Designing a minibinder against holo-[acyl-carrier-protein] synthase

The target was holo-[acyl-carrier-protein] synthase from Streptomycetaceae: MTGADTLRAALHRMLGDTPAGADPRVRVGVDLVHVPRAADLARRHGERWLADQFTPRERAQLAAATGTPEATLAGRLAAKEAFLKLLTPERELIPLRDIEVLRAPGGAPTVHPHAAALHRLRAQHLTHWSLSITHEGDWAVAVTAALASPTP

The starting minibinder had this sequence: ESYDEFFQFFVEPDATEEEIEEVLDEFIDELDDRDIRAKIQIIPEKDDDGEEFYFVDIYLFYN

Every structure here was predicted, and every binding outcome was computed from the modelled interface rather than measured.

The first variant combined F27A in the binder's helix with D47E in its second strand, and it scored about level with the starting design, which remained the parent. Phe27 had rested against the target's Leu11, Met14 and Leu15. Alanine reached only Leu11, but the binder's Glu30 and Leu31 now met Leu15, perhaps compensating. Glu47 traded a salt bridge to target Arg122 for contacts with His114 and Leu118.

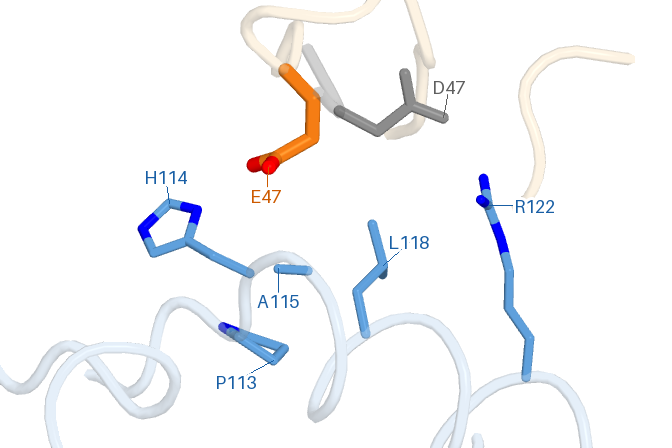
D47E, with the old side chain in gray, the new one in orange, and target residues including His114, Leu118 and Arg122 in blue. The close-ups each come from a single predicted structure, whose polar contacts are dashed; a bond that most other predictions lack is treated as absent in the text.

Next came F6M and F7H, neighbours in the first strand, which brought a predicted gain. Met6 kept the backbone hydrogen bond to target Ser130 and the contact with Ala108, while letting go of Thr110. His7 still lay against target Met14, and it added hydrogen bonds to His128 and Ser130. A ring with polar atoms plausibly suits this partly polar spot, although the two substitutions were not tested separately. This variant became the parent.

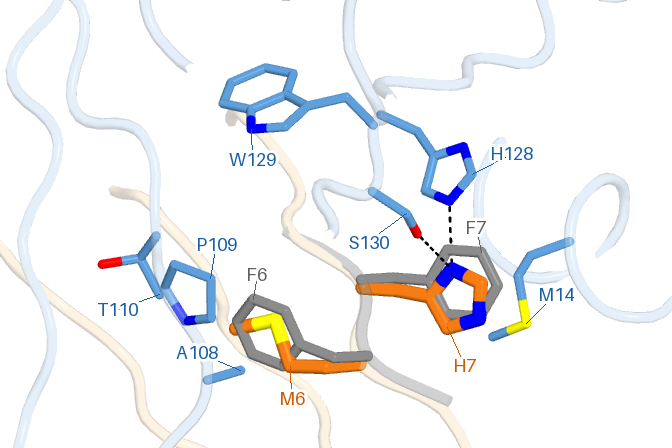
F6M and F7H beside the target's Met14, Ala108, Thr110, His128 and Ser130.

With V11E in the first strand and D48Y in a loop, the modelled interaction got much weaker. The binder could no longer be placed reliably, so there were no new contacts to read. Val11 had sat against target Gly3 and Leu7, whereas Asp48 had only grazed Ala115. Pressing a charge against a nonpolar patch is a likely cost, though the tyrosine may have contributed.

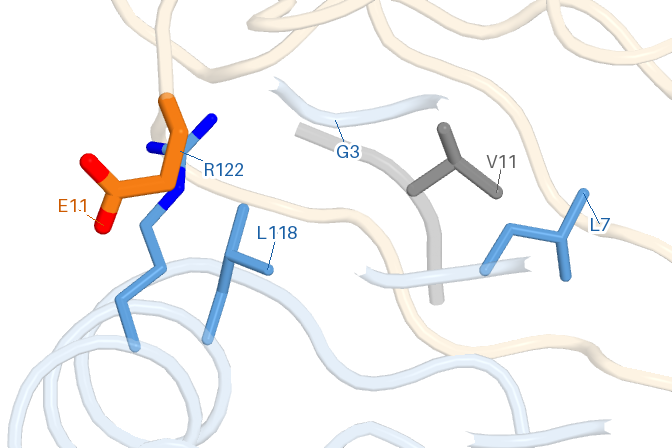
V11E laid onto the parent's pose, with the target's Gly3, Leu7, Leu118 and Arg122.

Pairing H7V with I43T in the second strand was predicted to weaken binding. Valine preserved the packing against target Met14 and His128, but its side chain could not hydrogen-bond to His128 or Ser130. Binder position 43 made no consistent contact in either form. That points to the lost hydrogen bonds, without excluding an effect of threonine on the binder's fold.

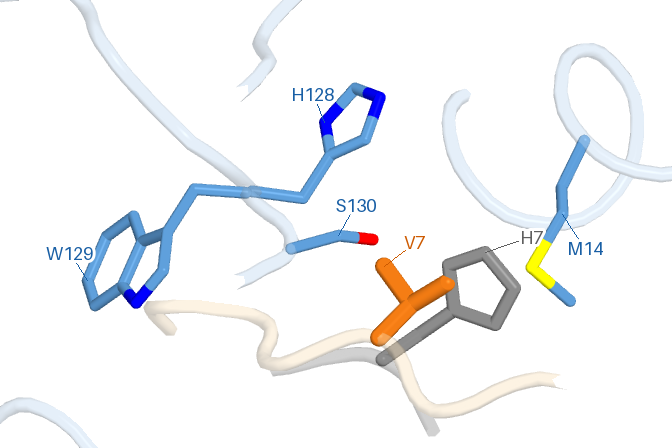
H7V with the target's Met14, His128, Trp129 and Ser130.

R34G in the helix and Y59V in the third strand produced a large predicted loss, and no dependable bound arrangement emerged. In the parent, Arg34 lay along target Leu15 and formed a salt bridge with Asp17, while Tyr59 covered target Gly107 and Ala108 and hydrogen-bonded to the latter's backbone. Removing either side chain could have mattered, and glycine also tends to destabilize helices.

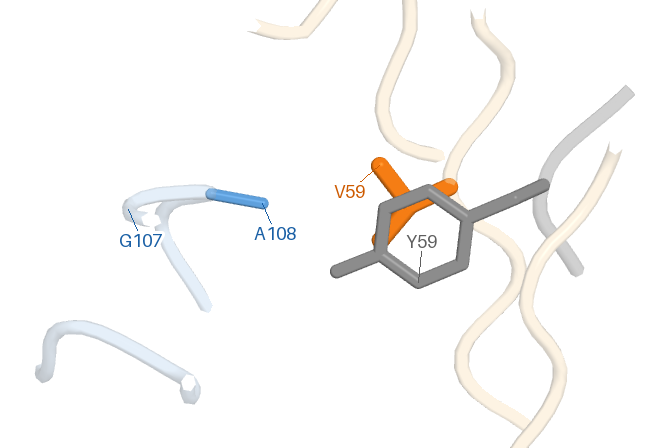
Y59V next to the target's Gly107 and Ala108.

A variant carrying F10R in the first strand and E26Y in the helix scored far below the parent. Phe10 had nestled among the target's Leu118, Leu121, Arg122, Thr127 and Trp129. Arginine kept the backbone pairing with Thr127, but it lost both leucines and put a positive charge near Arg122, probably a poor match for this largely hydrophobic pocket. Tyr26 also gave up a salt bridge to target Arg8, so the blame may be shared.

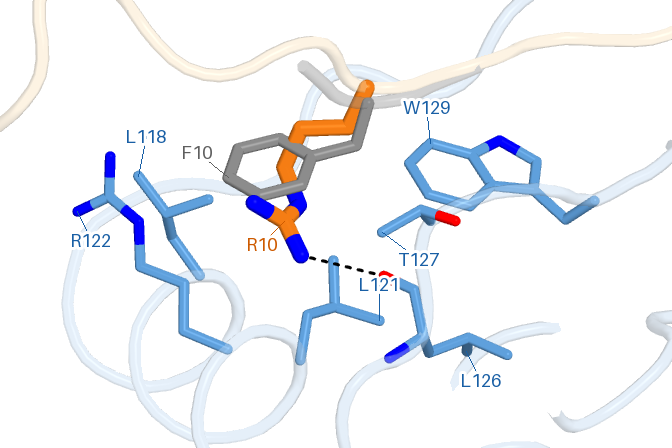
F10R among the target's Leu118, Leu121, Arg122, Leu126, Thr127 and Trp129.

M6A, together with A15E in the loop after the first strand, was expected to reduce affinity. Ala6 held the backbone bond to target Ser130 but no longer reached Ala108, and the binder's Tyr59 lost its hydrogen bond to that same residue. Glu15 engaged target Thr2 in place of the Gly3 and Ala4 that alanine had touched. Close packing seems to have suffered at both sites.

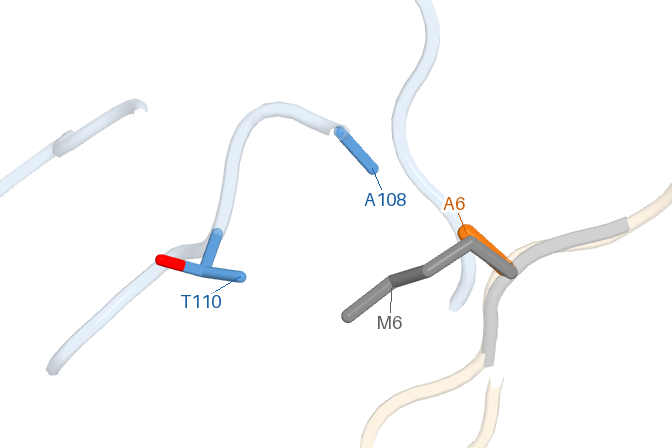
M6A near the target's Ala108 and Thr110.

Then came Q41E in the second strand and F55L in the third, and the result was a large predicted gain. Binder position 41 had no lasting target contact before or after, and Leu55 touched the same target residues as phenylalanine had: His112, Pro113 and Trp129. The binder's Glu45 picked up a hydrogen bond to His112. Leucine may have fitted more comfortably, but the contacts hardly explain so large a change. Both substitutions were carried forward.

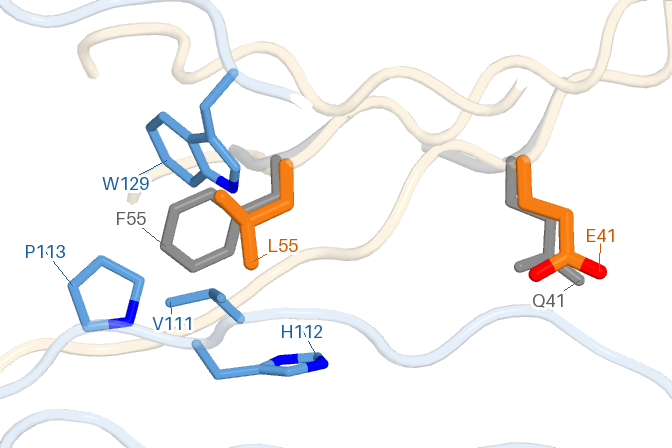
F55L and Q41E, shown with the target's Val111, His112, Pro113 and Trp129.

I20V in the helix and D57N in the third strand left predicted binding essentially unchanged, and neither was kept. Binder residue 20 only brushed target Leu7 in either form. Asn57 skimmed target Thr110, as aspartate had, and now Ala104 too. Conservative changes at such light contacts apparently mattered little.

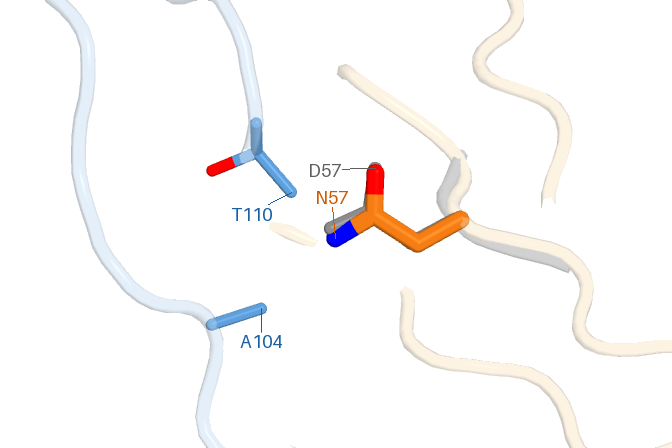
D57N with the target's Ala104 and Thr110.

Two substitutions in the second strand, E45F and D47N, were predicted to weaken binding sharply. Glu45 had made a salt bridge to target Arg57 and a hydrogen bond to His112, and phenylalanine replaced these with packing against His114. Asn47 lost the salt bridge to target Arg122, which paired with the binder's Glu51 instead. Since the earlier D47E variant had shed that bridge without apparent cost, the loss of Glu45 is the likelier cause.

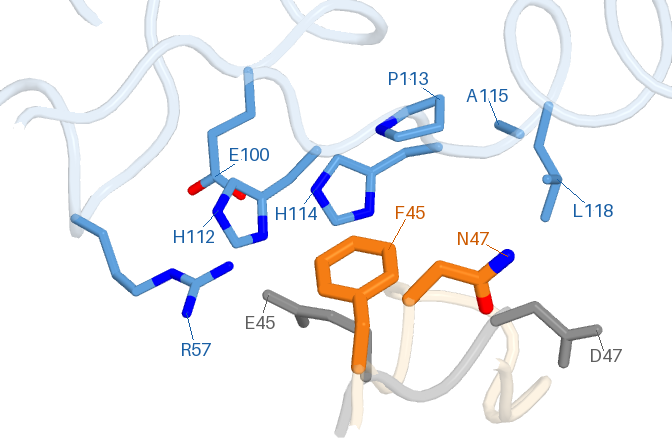
E45F and D47N facing the target's Arg57, Glu100, His112, His114 and Leu118.

With V23D in the helix and D48M in a loop, the modelled interaction got stronger. Val23 had touched the target's Ala4, Leu7 and Arg8. Aspartate kept only Arg8 but formed a salt bridge with it, while the binder's Glu19 and Ile20 took over Ala4 and Leu7. Met48 packed against target His114 as well as Ala115 and made a backbone hydrogen bond to His114, although binder Asp47 lost its bridge to target Arg122. Either substitution could account for the improvement, and both passed into the new parent.

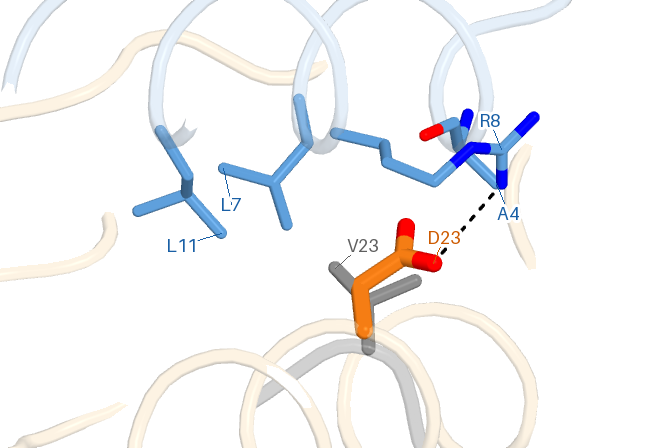
V23D alongside the target's Ala4, Leu7, Arg8 and Leu11.

F9D in the first strand and E12Y in the following loop led to a large predicted loss. Phe9 had been surrounded by the target's Leu7, Ala10, Leu11, Met14 and His128. Aspartate retained only Leu7, and the binder shifted on the target. Tyr12 still leaned on target Arg122 but could not form glutamate's salt bridge. A small charged group probably made a poor filling for the hydrophobic site, and the lost ion pair may have added to the cost.

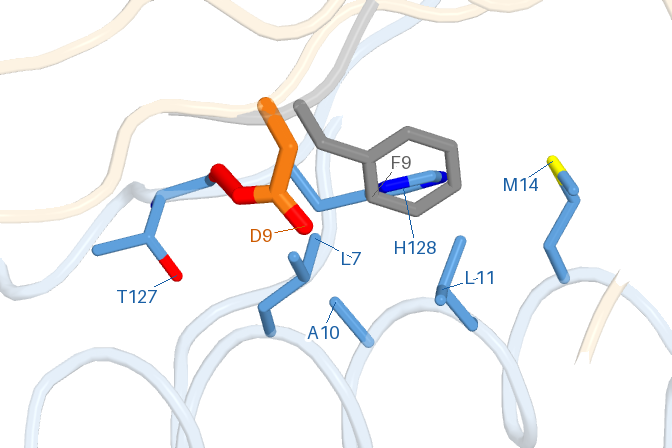
F9D amid the target's Leu7, Ala10, Leu11, Met14 and His128.

The variant with F10Y and E26S scored about the same as the parent, which stayed in place. Tyr10 preserved phenylalanine's contacts and added a hydrogen bond to target Arg122, though the binder's Glu12 stopped packing against that arginine. Ser26 made no stable contact, but by this stage Glu26 had been only marginally in touch with target Arg8. Set beside F10R, this suggests that the pocket favors an aromatic ring and tolerates a hydroxyl on it.

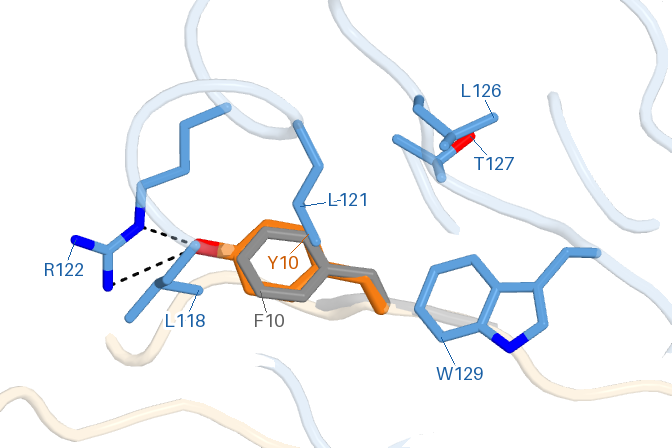
F10Y with the target's Leu118, Leu121, Arg122, Thr127 and Trp129.

Y3H and A15G, both in loops, were expected to reduce affinity. His3 met target Ala108 just as tyrosine had. Gly15, however, lost the contacts with target Gly3 and Ala4, and the binder's Glu19 also came away from Ala4. Both variants that replaced Ala15 thus scored below their parents, hinting that its methyl group fits well here, although each carried a second substitution.

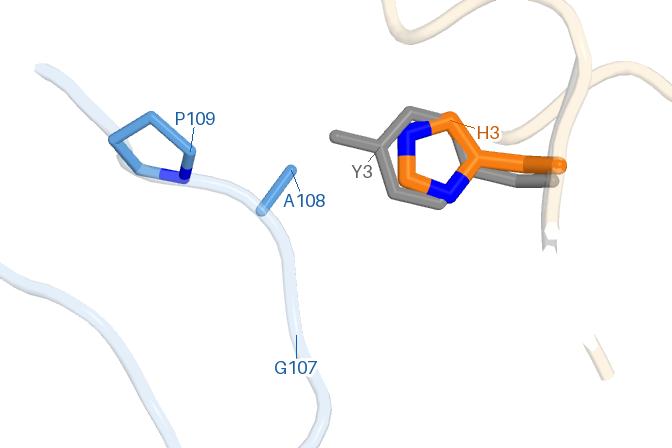
Y3H beside the target's Gly107, Ala108 and Pro109.

Combining Q8N in the first strand with E12R made the modelled interaction far weaker, and the prediction did not settle on a trustworthy complex. Gln8 had paired backbone to backbone with target Trp129, with further hydrogen bonds to that residue and to the backbone of Val111. Asparagine, one carbon shorter, may not have spanned the distance. Arg12, meanwhile, reversed a charge that had paired with target Arg122, so repulsion is another plausible cause.

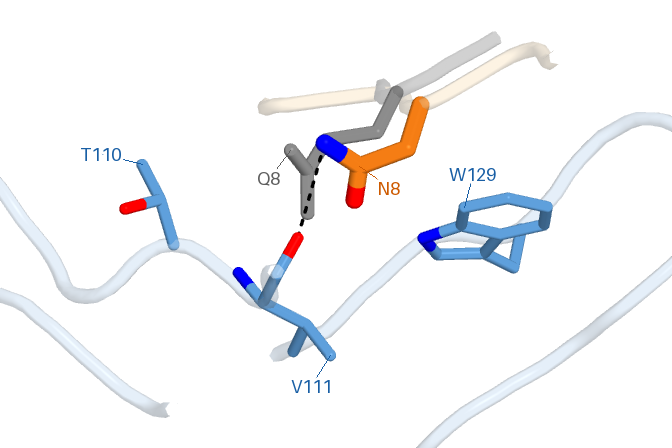
Q8N with the target's Thr110, Val111 and Trp129.

F9L, along with F53W in the third strand, scored below the parent. Leu9 kept most of phenylalanine's partners but missed target Leu7, and Trp53 stayed on target Leu118 while losing Pro113. The binder's Asp47 also lost its hold on target His114 and Ala115. The predicted loss was milder than in the F9D variant, consistent with position 9 needing a hydrophobic side chain and preferring a large one, though neither variant isolated it.

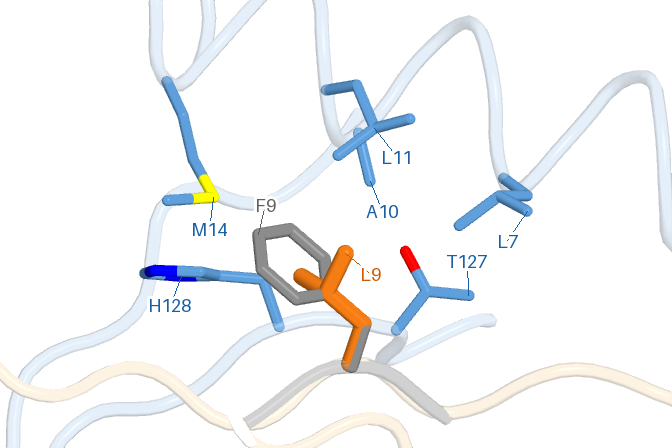
F9L among the target's Leu7, Ala10, Leu11, Met14 and His128.

The best design overall carried F6M, F7H, V23D, Q41E, D48M and F55L. It scored far above the start and had a confidently predicted interface. Its sequence was: ESYDEMHQFFVEPDATEEEIEEDLDEFIDELDDRDIRAKIEIIPEKDMDGEEFYLVDIYLFYN

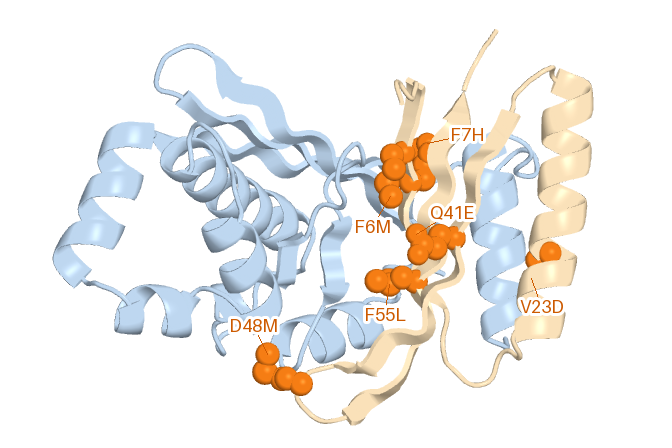
The whole final complex, with the target in pale blue, the binder in pale orange and the side chains that differ from the start as orange spheres.

So what does this target want from a binder? The predictions favor a first strand that hydrogen-bonds through its backbone to the target's Thr127, Trp129 and Ser130. Along that strand, they favor a side chain at position 6 long enough to reach target Ala108, hydrogen-bonding groups at His7 and Gln8, a large hydrophobic residue at Phe9, phenylalanine or tyrosine at position 10, and a nonpolar Val11. Because substitutions came in pairs, these individual preferences remain inferences.

Around that core, the predictions favor acidic binder residues facing the target's arginines: Glu12 at Arg122, Asp23 at Arg8 and Glu45 at Arg57. They also favor keeping the binder's Ala15, Arg34 and Tyr59, and adopting Leu55 together with Glu41, and Met48 together with Asp23. They argue against placing charges at binder positions 9, 10 and 11, reversing the charge at position 12, and trimming side chains that supply close packing or hydrogen bonds along the first strand.